Binder design against an invasion associated locus B family protein

The target was an invasion associated locus B family protein from Alphaproteobacteria.

Target sequence: MSFAPTLRRAVPLALALALASGPTAAFYPAAAQGTVKANHGDWQLRCDTPPGAQSEQCALVQNVTAEDRPNVGLTAIVLKTADNKSRLMRVLAPLGVLLPAGLGLRIDNADVGRAGFVRCLPNGCVAEVVMDDELLGKLSKGKQATFIIFQTPEEGIGIPVSLNGFEPGFAALK

Starting minibinder sequence: SNFFDDFSDEELYDFFLEYYDDMLEIMRRYGKDDLAEALEDARDNGDPKAVRYVLEAFLDFQDEYFFRIFSQ

Backbone model:
Amino acid sequence: MSFAPTLRRAVPLALALALASGPTAAFYPAAAQGTVKANHGDWQLRCDTPPGAQSEQCALVQNVTAEDRPNVGLTAIVLKTADNKSRLMRVLAPLGVLLPAGLGLRIDNADVGRAGFVRCLPNGCVAEVVMDDELLGKLSKGKQATFIIFQTPEEGIGIPVSLNGFEPGFAALK
Amino acid sequence: SNFFDDFSDEELYDFFLEYYDDMLEIMRRYGKDDLAEALEDARDNGDPKAVRYVLEAFLDFQDEYFFRIFSQ
């Protein structure tokens, strides 16, 4: 009878342990951002090898602000998981969002759907999506994505994210 | 939703024990002494709620690091 690998199938936790080497502001210099390996249009491919990690971790990144609200911004991050070969989008949205409303997404003025927020950190709330081929196709062929956050049920704020460079950037993401 | 909600208390405790030394070393290395102490306390008492709390707190720490590295 083989050993029971029940918890080794927990992809998010295994990914978290592979990334578990974060500095704190109190004990390290202002953290260097990950190394920029390439620019693909408006997207950056950034990589980091945390202490103890088995391999370099890379992500495709864009930081944006709302058109009329420069203090309202978000970070969109696309990565491939090392453990299960999934394609993941993580979005850090501002604090103060209406969590039950989730994060809306439109691509070129077509509604795509909403993602739930999974947790809030001191600097923002995280939404997470496992991307299927249909969504990747829309992102690769599209010109603009718009993330929609809700501060009230009646008020959504659209934050545009350029898709210029997304397709070659995603193709270069290992 | 919370990733750990799909696991029993026994499964989470087995996972906690498997990765305990690694988590503790990481927490001490990065100055998270309060969380490291909470990990030690959870191991000593074996309380399922304490184990779940410290695993969730460790995941929160890793996401803080992730977004610090990959965002402005």

Every structure and binding outcome described here was predicted from a model of the interface, and none was measured.

Round 1. The binder was modified through Y19W+Q62F, and its predicted affinity for the target fell. The substitutions enlarged an aromatic ring in helix 1 and replaced a polar amide in helix 3 with a hydrophobic ring. Neither the starting design nor the variant could be placed reliably on the target, so no contacts explained the difference. The starting design remained the reference, the design on which the next substitutions were made and against which they were judged.

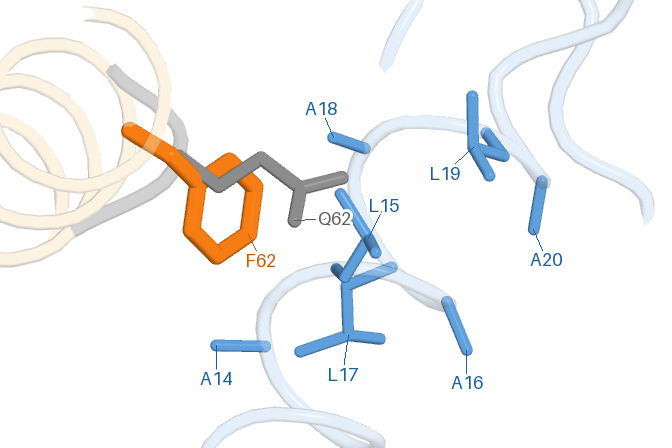
Q62F beside target residues Ala14 to Ala20, with the old side chain in gray, the new one in orange and the target's residues in blue. These views use one predicted model apiece and draw its polar contacts as dashes; the text goes by what most predictions agree on, which may be fewer bonds.

Round 2. The model suggested that E64D+Y65W+I69A enhanced recognition of the target. The binder now took a defined position, with Trp65 hydrogen bonding to target Asp48 and lying against Asp48, Thr49, Pro50, Pro51 and Gln57. Binder Ala69 also touched Asp48, and its backbone hydrogen bonded to that of target Gly34, while Asp64 found no consistent partner. An indole offers both a broad face for prolines and a hydrogen bond donor, and the small alanine may have let the backbones approach, but the individual contributions were not separated. This variant became the reference.

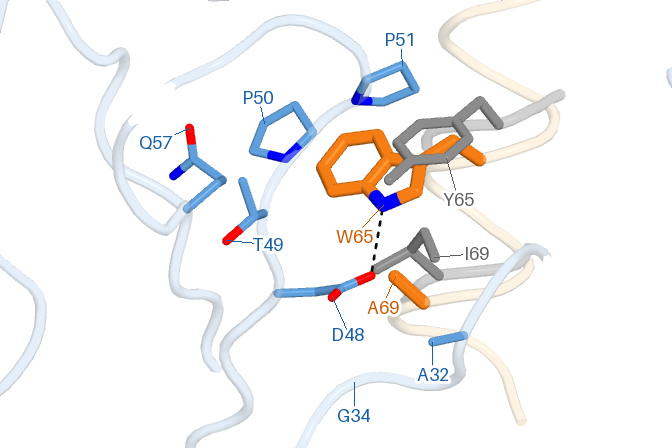
Y65W and I69A with target Ala32, Gly34, Asp48 to Pro51 and Gln57.

Round 3. Under D22V+D63Q+S71T, predicted binding was far worse. In the reference, binder Asp63 formed salt bridges with target Arg90 and Arg119 and touched Leu121, Ser71 rested on target Thr75, and Asp22 had no lasting contact. The variant had no dependable placement. Removing a negative charge beside the arginines was a plausible cause, although the β-branched valine and threonine could also have strained their helices. The reference was kept.

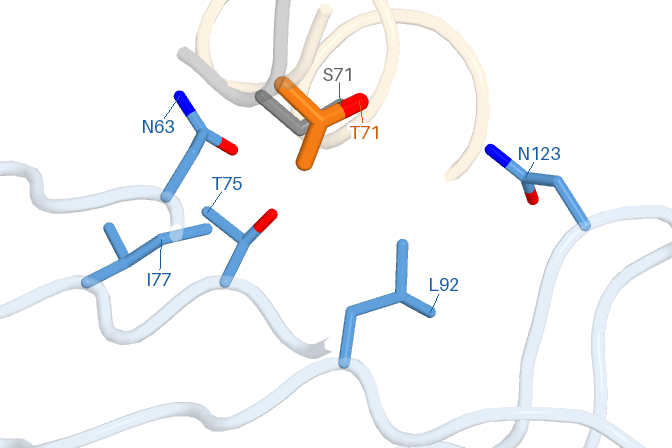
S71T among target Asn63, Thr75, Ile77, Leu92 and Asn123.

Round 4. With E25L+A69Q, the binder's computed affinity fell. Its Glu25 had only grazed target Pro23, whereas Ala69 had sat against target Asp48 and made the backbone hydrogen bond to Gly34. A longer glutamine may not have fitted where the chains ran so close, but the variant's position was too uncertain to confirm this. Both substitutions were dropped.

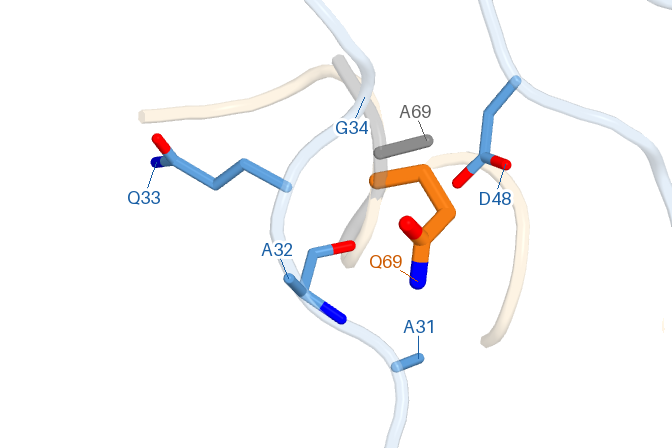
A69Q with target Ala31 to Gly34 and Asp48.

Round 5. Modelling indicated that L59A+F66M improved recognition of the target. Binder Leu59 had brushed target Pro12 and Arg119, and its replacement made no persistent contact. Phe66 had lain against target Ile77, Leu79 and Arg90, but the binder shifted, and Met66 met Asp48, Pro50 and Gln57 instead. Binder Gln62 gained packing against target Pro50 and a hydrogen bond to the Pro51 backbone. In exchange, binder Asp60 and Asp63 lost their salt bridges to Arg119, and Trp65 lost its packing against Asp48. The new seating apparently outweighed those losses, whichever substitution caused it, and the variant became the reference.

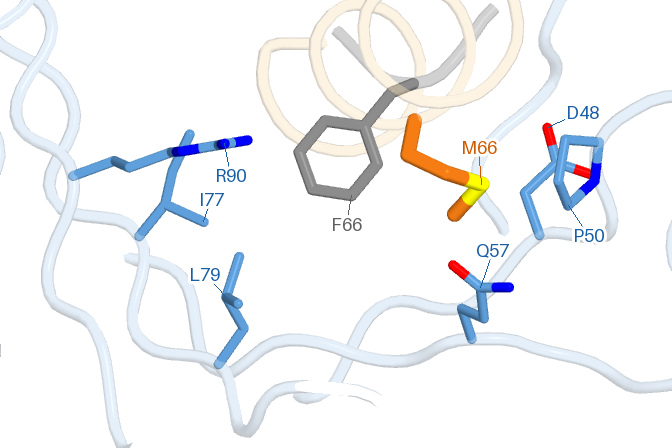
F66M with target Asp48, Pro50, Gln57, Ile77, Leu79 and Arg90.

Round 6. Under A59V+F70A, binding was predicted to be much weaker. Binder Phe70 had covered a largely nonpolar patch on the target's strands, formed by Arg46, Cys58, Ala59, Val61 and Ile77, while the binder's own Ala59 had no regular partner. A methyl group could not span that patch, which probably helped explain why the variant found no convincing position. The reference stood.

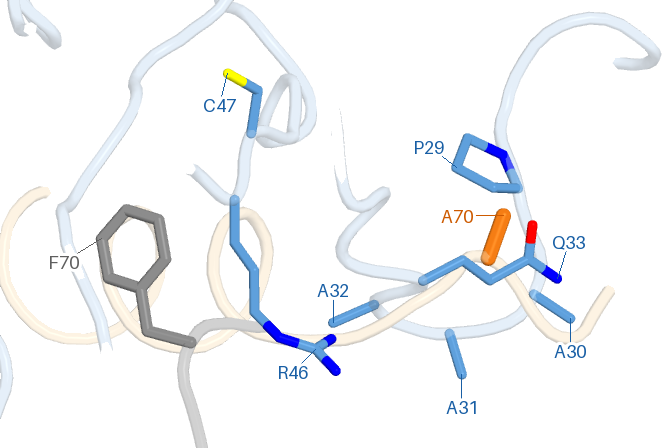
F70A, overlaid on the earlier design's pose, with target Pro29 to Gln33, Arg46 and Cys47.

Round 7. The binder was altered through Y19V+D63W, and its expected affinity dropped sharply. Its Tyr19 had rested on target Ala18 and Leu19, and Asp63 had paired with target Arg90. Valine offered less reach toward the nonpolar pair, and tryptophan put uncharged bulk in place of the arginine's partner. Either could have cost the variant its defined placement, and neither was retained.

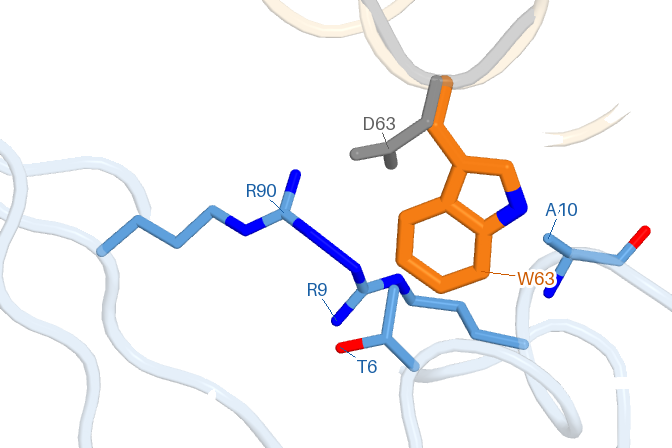
D63W, overlaid on the earlier design's pose, with target Thr6, Arg9, Ala10 and Arg90.

Round 8. The model suggested that F4Y+D22V severely hindered recognition. Binder Phe4, in the N-terminal loop, had contacted target Val11, while Asp22 had no stable contact, and the variant could not be positioned with confidence. A hydroxyl may have been unwelcome on that nonpolar surface, or valine may have disturbed helix 1, but the contacts did not account for so large a loss. The reference was unchanged.

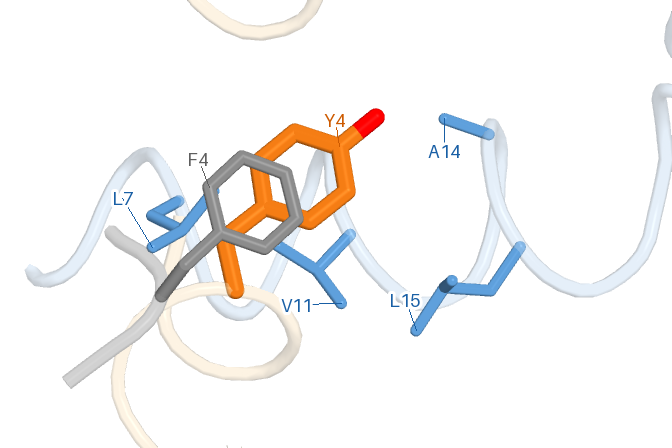
F4Y, overlaid on the earlier design's pose, with target Leu7, Val11, Ala14 and Leu15.

Round 9. Under M66F+F70I, modelled binding was better. The restored Phe66 did not return to its former site: it kept methionine's contacts with target Asp48 and Gln57 and exchanged Pro50 for Cys58 and Ala59. Binder Ile70 still covered target Arg46, Ala59, Val61 and Ile77, touched Cys47 in place of Cys58, and added a hydrogen bond from its backbone to Arg46. Elsewhere, binder Phe3 and Phe4 reached target Leu15, and Arg68 reached target Ala32. The smaller hydrophobe at position 70 may have left room for a ring one helical turn away, though neither substitution was tested alone. Both were carried into the new reference.

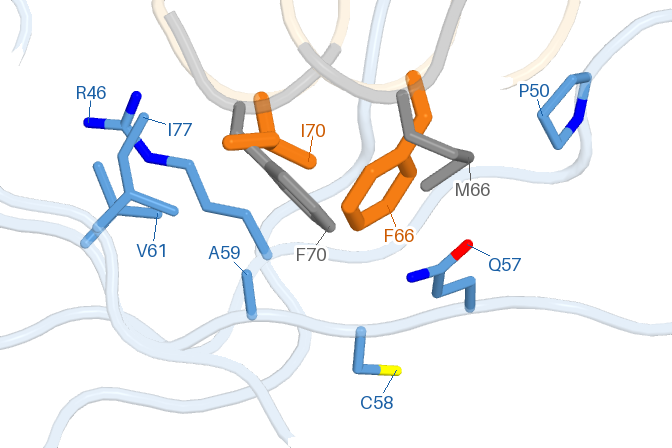
M66F and F70I with target Arg46, Pro50, Gln57 to Ala59, Val61 and Ile77.

Round 10. With F61W+D63Q, predicted affinity fell steeply. Binder Trp61 touched target Pro51 as phenylalanine had, but Gln63 gave up the salt bridge to target Arg90 for a hydrogen bond to Gln57. The binder moved, and its Arg29, Tyr30 and Trp65 lost contacts with the target's Tyr28–Pro29 segment. A new salt bridge from binder Asp6 to target Lys85 did not compensate, nor did packing of Phe7 on target Val11 and Trp65 on target Asp48. The lost charge pair and the looser hold on the loop were both plausible causes, and the reference was kept.

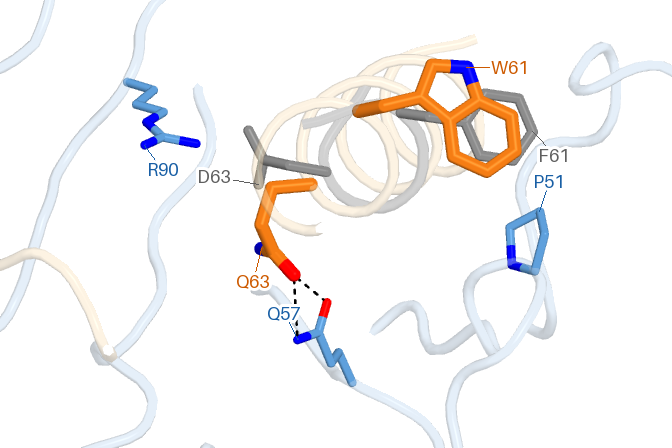
F61W and D63Q with target Pro51, Gln57 and Arg90.

Round 11. According to the model, F3G+I26T+F58H greatly impaired recognition. Binder Phe3 had covered target Val11, Pro12 and Leu15, Ile26 had packed against target Tyr28 and Pro51, and Phe58 had only skimmed Pro51. All three substitutions reduced hydrophobic surface, which may have weakened the interface, the binder's own core or both. No reliable arrangement emerged, and the variant was set aside.

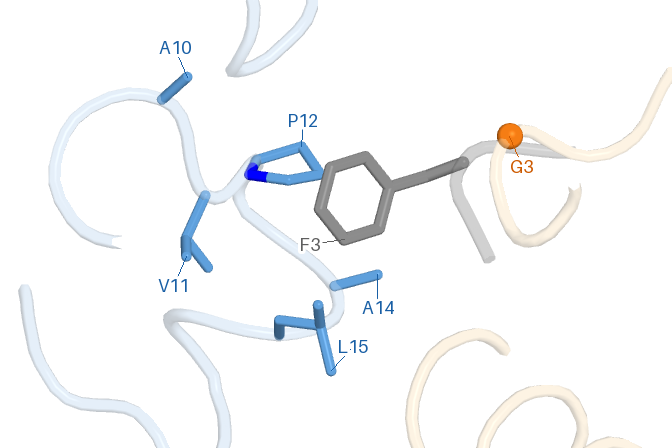
F3G, overlaid on the earlier design's pose, with target Ala10, Val11, Pro12, Ala14 and Leu15.

Round 12. Under L12V+D22F+F58K, computed binding was far poorer. The three original residues had made only glancing contacts, with target Leu15, Tyr28 and Pro51 respectively, so the interface gave little explanation for the variant's failure to settle. Leu12 and Phe58 may instead have supported the binder's fold, where a shorter or charged side chain would be costly. The reference stayed in place.

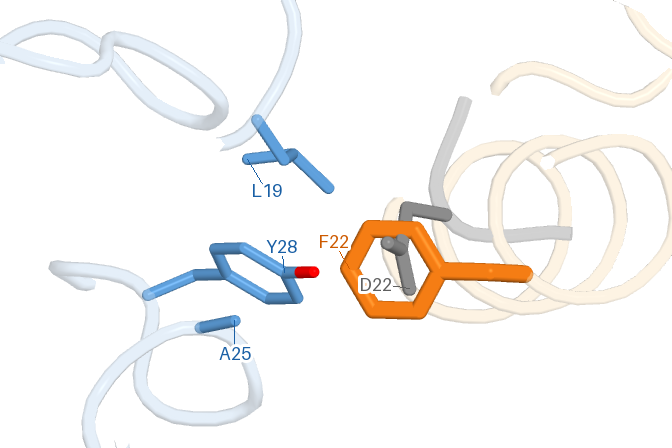
D22F, overlaid on the earlier design's pose, with target Leu19, Ala25 and Tyr28.

Round 13. The binder was changed through R29S+D63Q, and its modelled affinity fell a long way. Its Arg29 had lain against target Tyr28, whereas the short serine only brushed Ala25, Phe27 and Tyr28. Gln63 again traded target Arg90 for Gln57. As the binder shifted, it lost the hydrogen bonds from Tyr30 to the target's Pro29 backbone and from Trp65 to target Asp48, along with Phe3's contact with target Leu15. Gains that included the Asp6 bridge to target Lys85 did not make up for this. The resemblance to round 10 pointed toward D63Q without isolating it, and both substitutions were discarded.

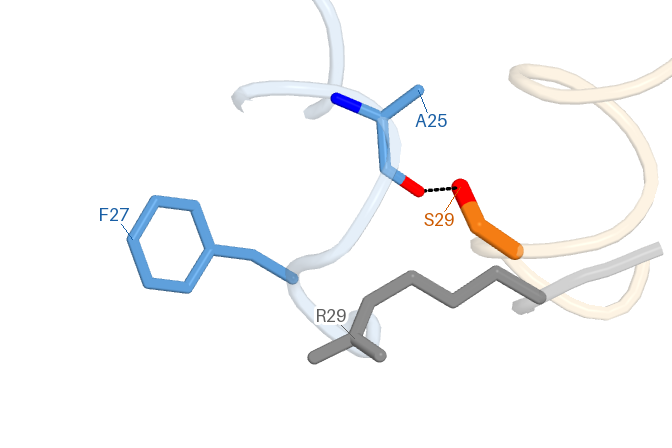
R29S with target Ala25 and Phe27, the old binder overlaid on the new pose.

Round 14. The model suggested that Y19E+I26V+R29E strongly hindered recognition. Binder Glu19 scarcely reached target Leu19, where tyrosine had packed. Val26 kept target Pro51 and added Gly52 but lost Tyr28, and Glu29 also left Tyr28, merely grazing target Pro23 and Ala25. The repositioned binder again gained the Asp6 bridge to target Lys85, while losing Tyr30's hydrogen bond to target Pro29 and Arg68's contact with target Ala32. Carboxylates probably suited this uncharged, mostly nonpolar stretch poorly. The reference was retained.

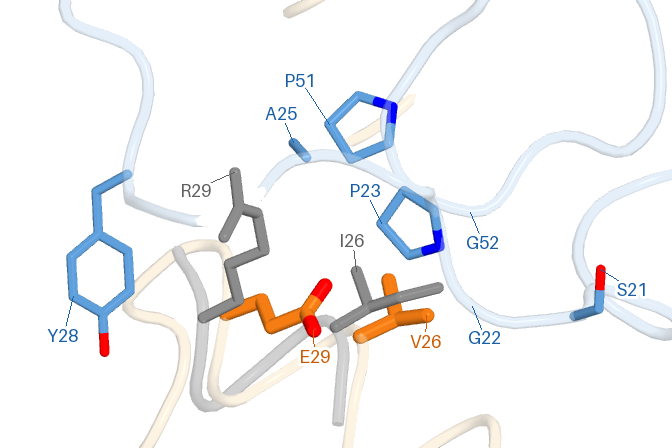
I26V and R29E with target Ser21 to Pro23, Ala25, Tyr28, Pro51 and Gly52, the old binder overlaid on the new pose.

Round 15. Under E11A+F58Y+F61V, binding was expected to be much worse. Binder Phe61 had rested against target Pro51, Phe58 had lightly touched the same proline, and Glu11 had no consistent partner. The variant's placement was unresolved. Losing the aromatic face at position 61 was the most direct explanation, though effects on the binder's fold could not be excluded. None of the substitutions was kept.

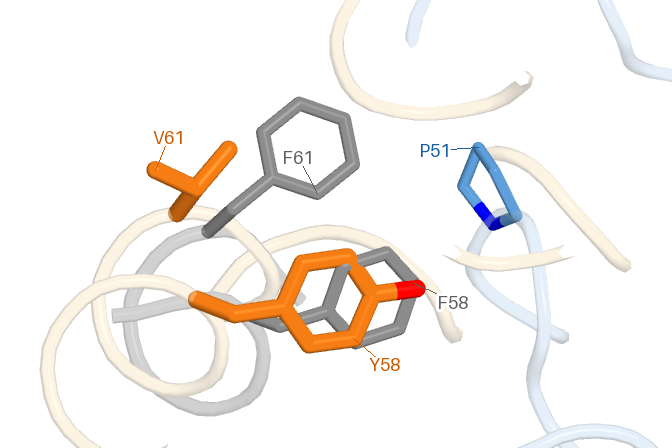
F58Y and F61V, overlaid on the earlier design's pose, with target Pro51.

The best design was the reference from round 9, which was predicted to bind far better than the start. It carried L59A+E64D+Y65W+I69A+F70I, position 66 having returned to phenylalanine.

Final sequence: SNFFDDFSDEELYDFFLEYYDDMLEIMRRYGKDDLAEALEDARDNGDPKAVRYVLEAFADFQDDWFFRAISQ

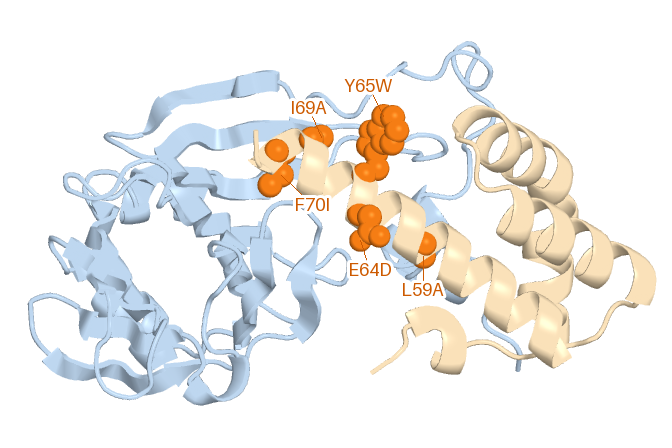
The final complex, with the target in pale blue, the binder in pale orange and the side chains that differ from the start as orange spheres.

The predictions favored an interface built around binder helix 3. It carried tryptophan at 65 against the target's loop prolines and Asp48, a small residue at 69 for the backbone approach to Gly34, and hydrophobes on the target's strands: Phe66, Ile70 and the unvaried Phe67, which covered Ile77, Arg90, Leu92, Leu121 and Val126. Binder Asp63 and Asp64 paired with target Arg90 and Arg119 respectively, while Phe61 and Gln62 held the Pro50–Pro51 loop.

Outside that helix, the predictions favored aromatics at binder positions 3, 4, 7, 15 and 19 along the target's leucine-rich N-terminal segment, and Ile26, Arg29 and Tyr30 around target Tyr28. They argued against neutralizing Asp63, enlarging Ala69, cutting position 70 to alanine, or making the nonpolar contacts small or charged. Variants that altered binder Asp22 or Phe58 also fared badly, despite how little those residues touched the target. Because every round combined substitutions, each preference at a single position remained an inference.